Nanobody design review: a DUF952 domain-containing protein

The target was a eukaryotic DUF952 domain-containing protein: MAALYHLVQQSLWEATKAAGAPYKPPTYDADGFTHLTQDPALLLGVANHFYAAIAGPFLVLEIDPARLPDKVVFEPAAPVGTTPAVHADAVLFPHLYGPIPAAAVVRELAVERGGDGAFLSIQGLPQARLLAG

Starting nanobody, numbered sequentially along the chain: EVQLVESGGGVVQPGGSLRLSCAASGFTISSYNMYWYRQAAGIERELIATIISSGRALYVDSVKGRFTISRDNSENTMYLQMNSLRAEDTGLYYCARFGLIVHLVIYWGQGTLVTVSS

All structures and binding changes here were computed by a model that scores predicted interfaces, and none was measured.

1. The binder substitutions F98->N + L100->F, both in CDR3, were far inferior by the score to the starting template. F98 had rested against target helix residues G45, V46 and H49, while L100 only grazed target F50. The variant could not be docked with confidence. Trading a large ring for a small polar amide may have emptied a hydrophobic contact, though the two substitutions were not separated.

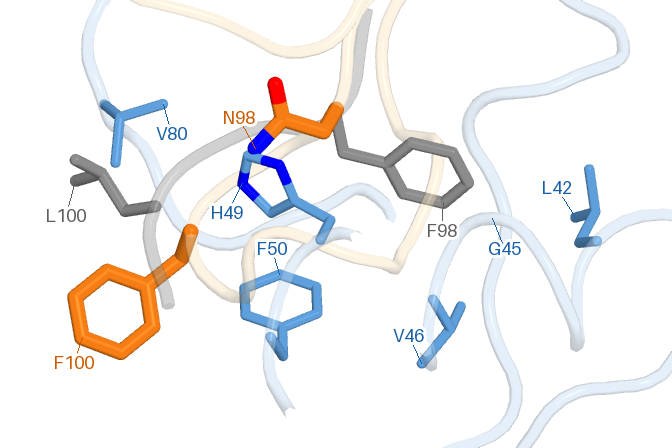
F98->N + L100->F overlaid on the template's pose, with old side chains gray, new ones orange and target residues, including G45, V46, H49 and F50, blue. Only one of the repeated predictions is pictured each time, with dashes for its possible hydrogen bonds; some don't hold up in repeat predictions, and the text doesn't count them.

2. F98->V + L104->V was also far inferior by the score. In the template, these CDR3 residues covered neighboring parts of the target, F98 at G45, V46 and H49, and L104 at F50 and F93. No reliable binding mode emerged with the valines. Both kept the hydrophobic character, which suggested that reach and shape mattered too.

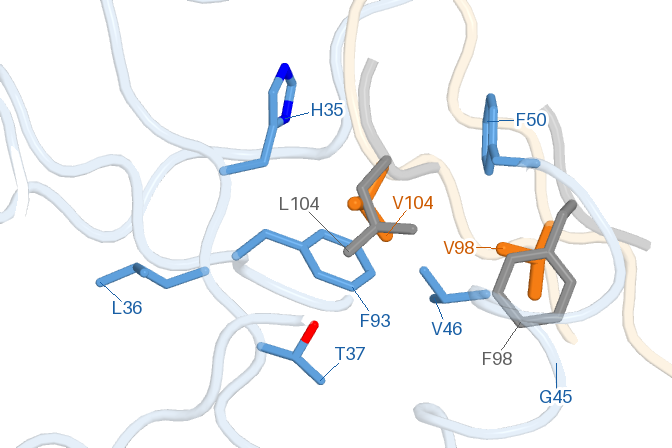
F98->V + L104->V beside target H35, G45, V46, F50 and F93.

3. N33->D + H103->G was superior by the score and became the template. In CDR1, N33 had hydrogen-bonded to the backbone of target N48, whereas D33 lay against target H49. In CDR3, H103's contact with target A78 gave way to a hydrogen bond from the G103 backbone to target H95. Binder V102 also settled against target H35, while binder G99 lost its backbone bond to target H49. Glycine's flexibility may have let the loop reseat, but this round alone could not assign the gain.

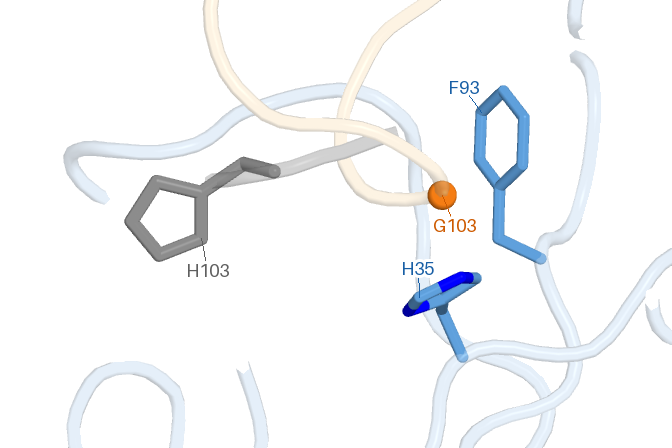
H103->G near target H35 and F93, with the old binder overlaid on the new pose.

4. By the score, Y59->L + G103->A was inferior to the new template. In CDR2, L59 kept the main-chain hydrogen bond with target L131 but lost the tyrosine's contact with target G133. A103 gave up the bond to target H95 and found no lasting partner, although binder L104 gained contact with target H35. An added methyl may have hindered the loop, but either substitution could have been responsible.

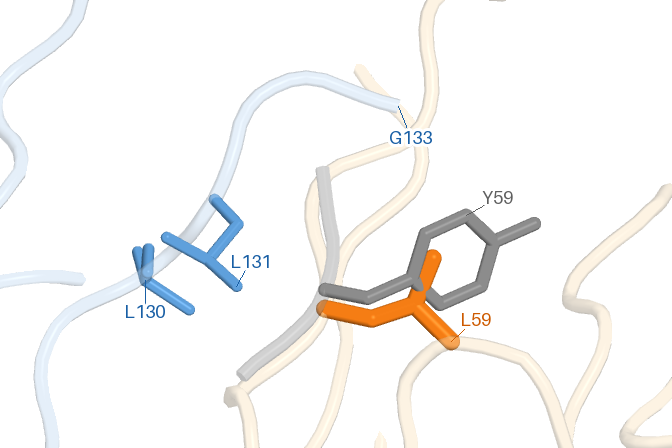
Y59->L beside target L130, L131 and G133.

5. The reversion D33->N was about level by the score, so the template kept D33. Asparagine exchanged the contact with target H49 for its earlier hydrogen bond to the backbone of target N48. The two small polar residues seemed interchangeable, which pointed to H103->G as the source of the gain in round 3.

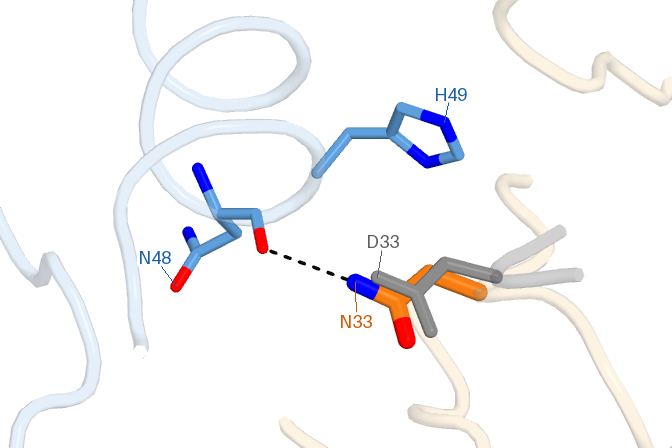
D33->N beside target N48 and H49.

6. L104->M proved far superior by the score and was carried forward. In this template, the CDR3 leucine only skimmed target F33, A77, F93 and H95. Methionine pressed against target F33 and formed a main-chain hydrogen bond with target F93, and its neighbor V105 gained contact with target L92. A longer, unbranched side chain plausibly fitted better among the aromatic rings and let the two backbones align.

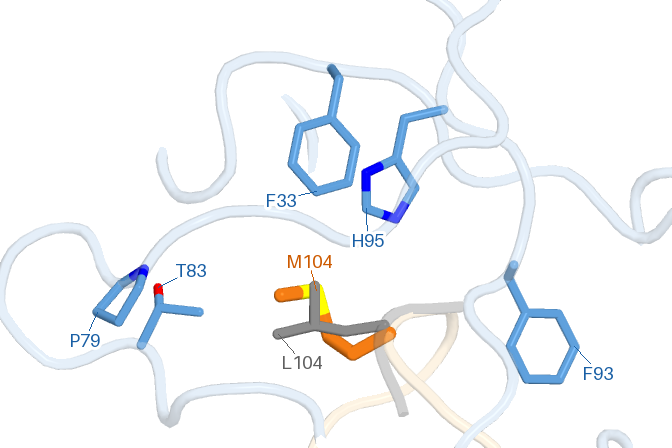
L104->M among target F33, P79, T83, F93 and H95.

7. A57->Q + I106->M came out inferior by the score. Position 57 in CDR2 kept its main-chain bond to target G133. In CDR3, M106 still met target L42 and F93 and bonded to the backbone of target V91, but lost isoleucine's packing against that valine. Binder M104 picked up target A77. The branched isoleucine may have suited this stretch better, although a cost from glutamine could not be excluded.

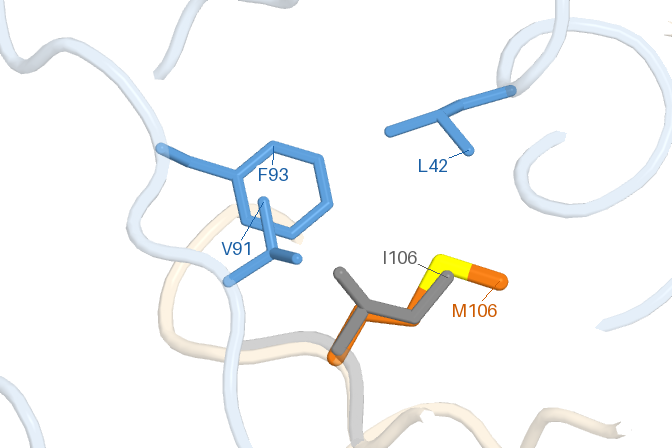
I106->M beside target L42, V91 and F93.

8. With V102->G + G103->T, the design was far inferior by the score. V102 had sat against target H35 and F50, which glycine scarcely reached, and T103 met target A77 instead of bonding to target H95. Elsewhere, binder D33 lost its hold on target H49, and framework R45 lost a salt bridge to target D39. New contacts from binder G99 to target H49 and from binder M104 to target H35 and V46 did not compensate. Such scattered changes suggested that altering CDR3 had shifted the whole binder.

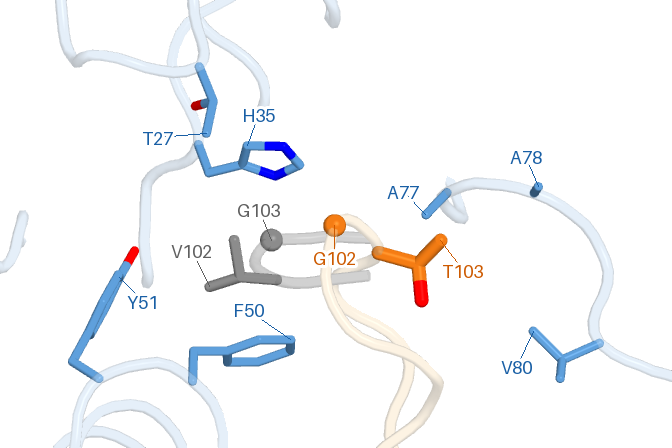
V102->G + G103->T near target H35, F50, A77 and A78.

9. The single CDR3 substitution G99->E was far inferior by the score. Glycine had only brushed target H49 and F50, and the glutamate variant had no dependable predicted placement. Those faint contacts did not explain so large a loss. The loop may have needed a backbone shape available to glycine, or lacked room for a charged side chain.

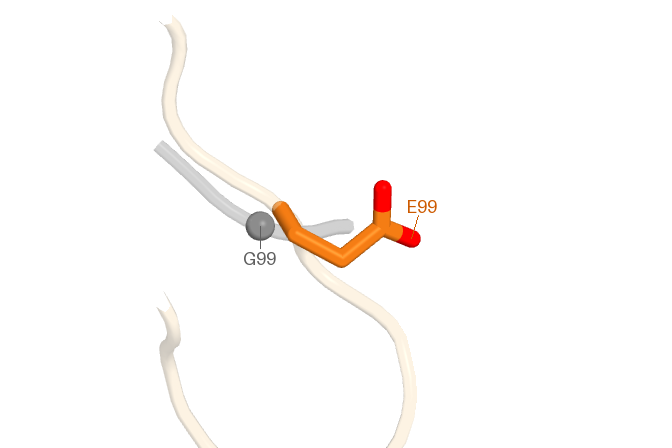
G99->E, with no target residue close enough to be drawn.

10. L58->H, in CDR2, left the design far inferior by the score. Leucine had nestled against L130 and A132 near the end of the target chain, and with histidine the model could not settle on a complex. A polar, flat ring was probably a poor match for this aliphatic patch.

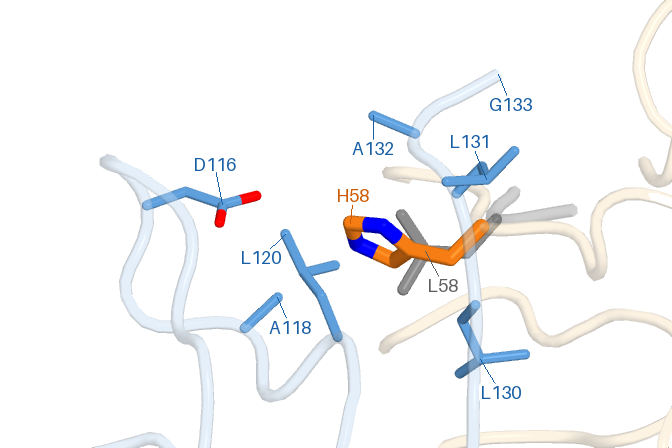
L58->H near target L120, L130, L131 and A132.

11. The score ranked F98->I + L100->D far inferior to the template. F98 had spanned target G45, V46, H49, F50 and F93, while L100 made only glancing contact with target F50. The variant's placement was too uncertain to assign contacts. Isoleucine may have failed to cover the ring's footprint, and aspartate may have brought an unwelcome charge to a nonpolar surface.

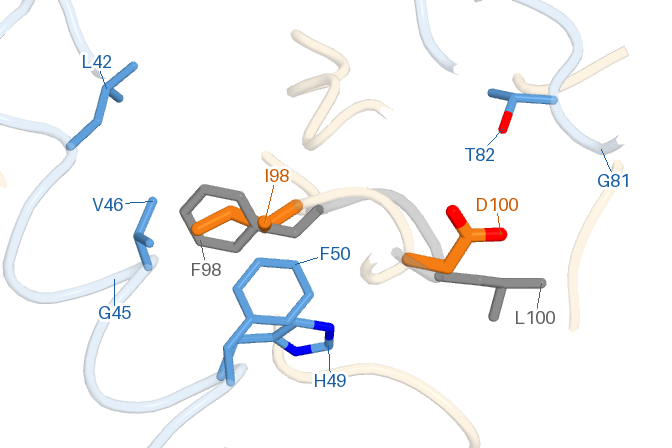
F98->I + L100->D near target G45, V46, H49 and F50.

12. F98->A + V102->S was likewise far inferior by the score. Alanine removed the ring that lay between the target helix and target F93, and serine put a hydroxyl where valine had met target H35 and F50. No trustworthy complex was predicted. Loss of hydrophobic surface in CDR3 was a likely cause, with each position's share unknown.

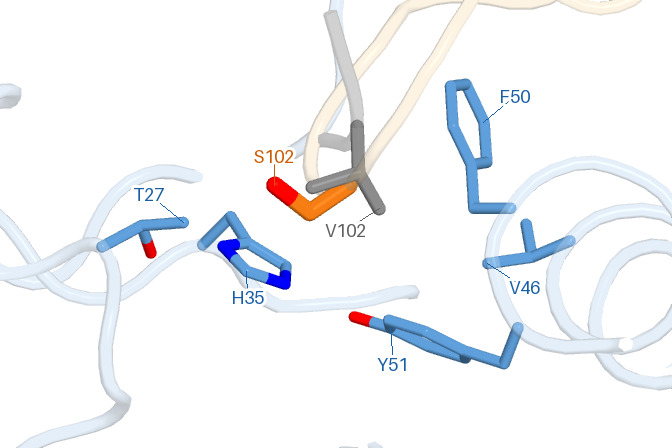
V102->S overlaid on the template's pose, near target H35, V46, F50 and Y51.

13. Y32->S + Y59->T was superior by the score, and both substitutions entered the template. Neither residue at CDR1 position 32 had a persistent target contact. T59 kept the main-chain bond to target L131 while losing the ring's contact with target G133, as leucine had in round 4. Binder T50, L100 and M104 gained contacts with target L130, F50 and H35, respectively. Meanwhile, binder V102 left target H35 and F50, and G103 lost its bond to target H95. The local contacts did not explain the gain, which may have come from this wider repacking.

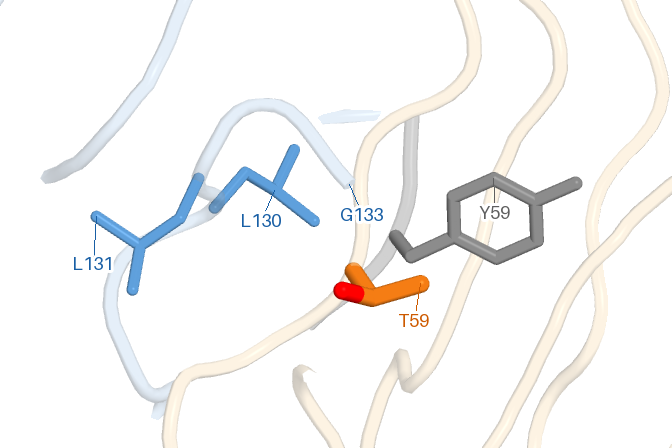
Y59->T beside target L130, L131 and G133.

14. Y35->D + V102->G gave a variant far inferior by the score. Y35, in CDR1, had lain over target G45 and hydrogen-bonded to its backbone, whereas V102 by now only grazed target F33. The model found no convincing arrangement for the variant. Aspartate was probably too short to replace tyrosine against the helix, but V102->G had also featured in the loss in round 8 and could have contributed.

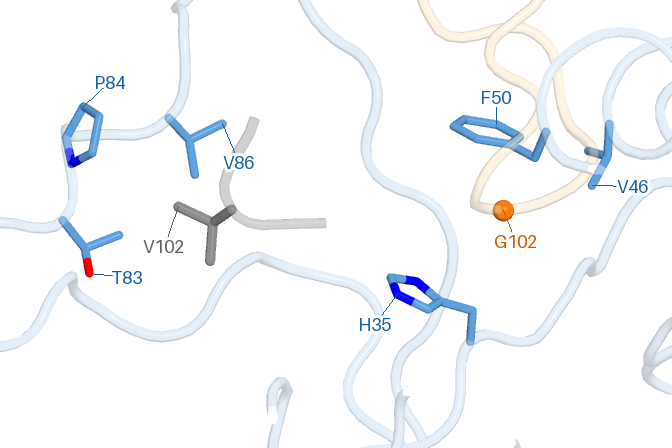
V102->G overlaid on the template's pose, near target H35, V46 and F50.

15. By the score, Y107->N was far inferior. This CDR3 tyrosine had leaned on target A90, while asparagine hardly reached target D89 and A90. Binder T50 also lost contact with target L130, although framework D61 gained a main-chain bond to target R129. The broad ring may have braced the target loop in a way that a small amide could not.

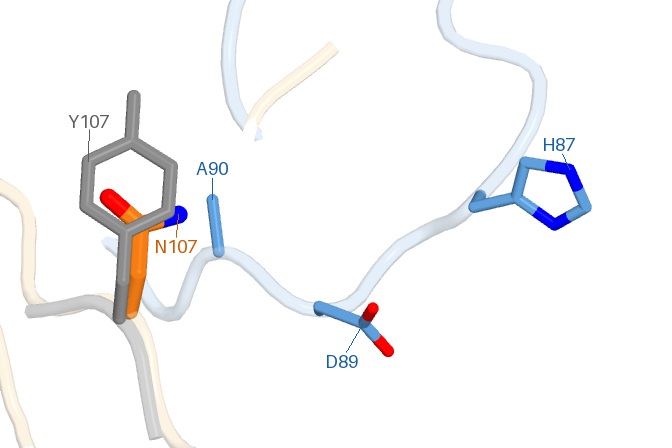
Y107->N beside target H87, D89 and A90.

16. D33->R turned out far inferior by the score. Aspartate had both touched and hydrogen-bonded to target H49, and the arginine variant could not be placed reliably. Since neutral asparagine had been tolerated in round 5, arginine's bulk or positive charge was a likelier cause than the loss of the acid.

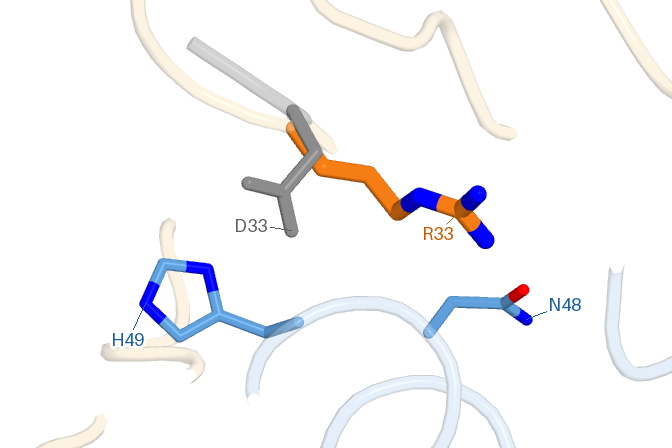
D33->R overlaid on the template's pose, beside target N48 and H49.

17. Combining F98->V + G99->E made the design far inferior by the score. The template's F98 had covered target G45, V46, H49, F50 and F93, with G99 at the fringe of that patch. The predicted complex was again uncertain. G99->E had been very costly alone in round 9, so this round said little about valine itself.

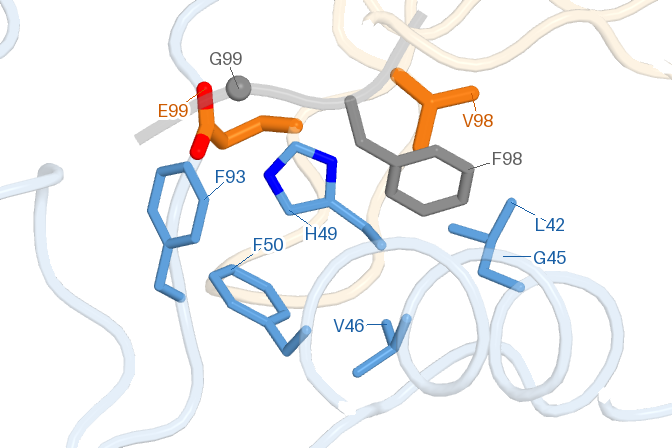
F98->V + G99->E near target G45, V46, H49, F50 and F93.

18. L58->I + F98->Y was far inferior by the score, and the template stood. L58 had lain along target L130, L131 and A132, and F98 against the target helix and target F93. Although both substitutions were conservative, no credible docking resulted. At least one site apparently demanded a close fit, disfavoring either the shifted branch of isoleucine or the added hydroxyl of tyrosine.

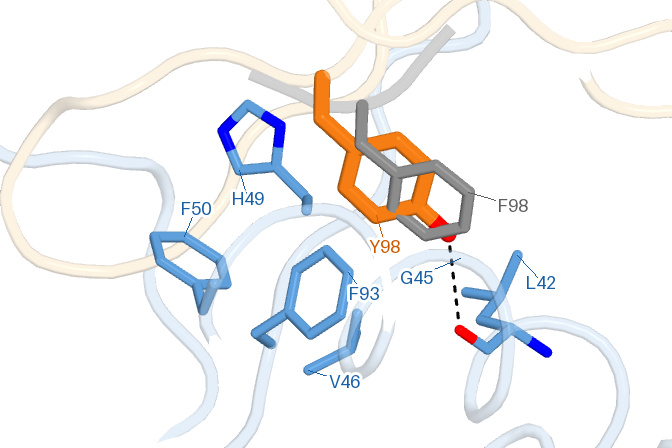
F98->Y near target G45, V46, H49, F50 and F93.

The best design was the template from round 13, far superior to the start by the score and with a confidently predicted interface. It carried Y32->S + N33->D + Y59->T + H103->G + L104->M.

Final sequence: EVQLVESGGGVVQPGGSLRLSCAASGFTISSSDMYWYRQAAGIERELIATIISSGRALTVDSVKGRFTISRDNSENTMYLQMNSLRAEDTGLYYCARFGLIVGMVIYWGQGTLVTVSS

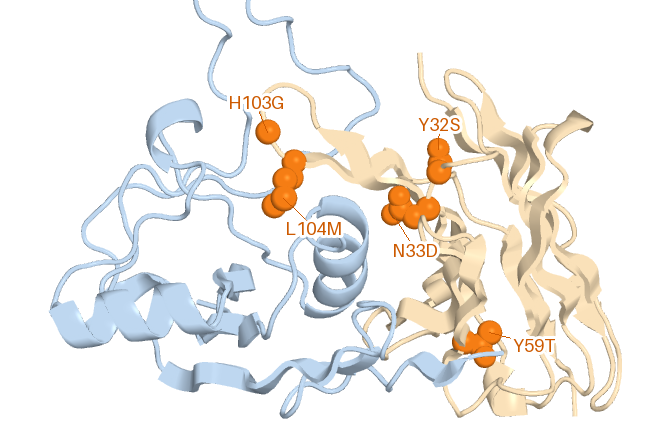
The whole final complex, with the target pale blue, the binder pale orange and side chains that differ from the start as orange spheres.

The predictions favored a binder that covered two largely nonpolar regions of the target. At the first, around the target helix and target F93, they favored phenylalanine at binder position 98, flexible methionine at 104 and branched isoleucine at 106, with the CDR3 backbone bonded to target V91 and F93. Binder Y35 over target G45 and binder Y107 on target A90 flanked this core. At the second, the target's tail, they favored leucine at binder position 58, between main-chain hydrogen bonds from A57 and T59. Glycines at binder positions 99 and 103 and a small polar residue at 33, either aspartate or asparagine, completed the preferred pattern.

Single substitutions in the binder argued against arginine at 33, histidine at 58, glutamate at 99 and asparagine at 107. The evidence for Y35, F98 and I106 came only from paired substitutions and was less direct. Even so, every variant that replaced F98 was far inferior by the score, so the predictions favored leaving that ring in place.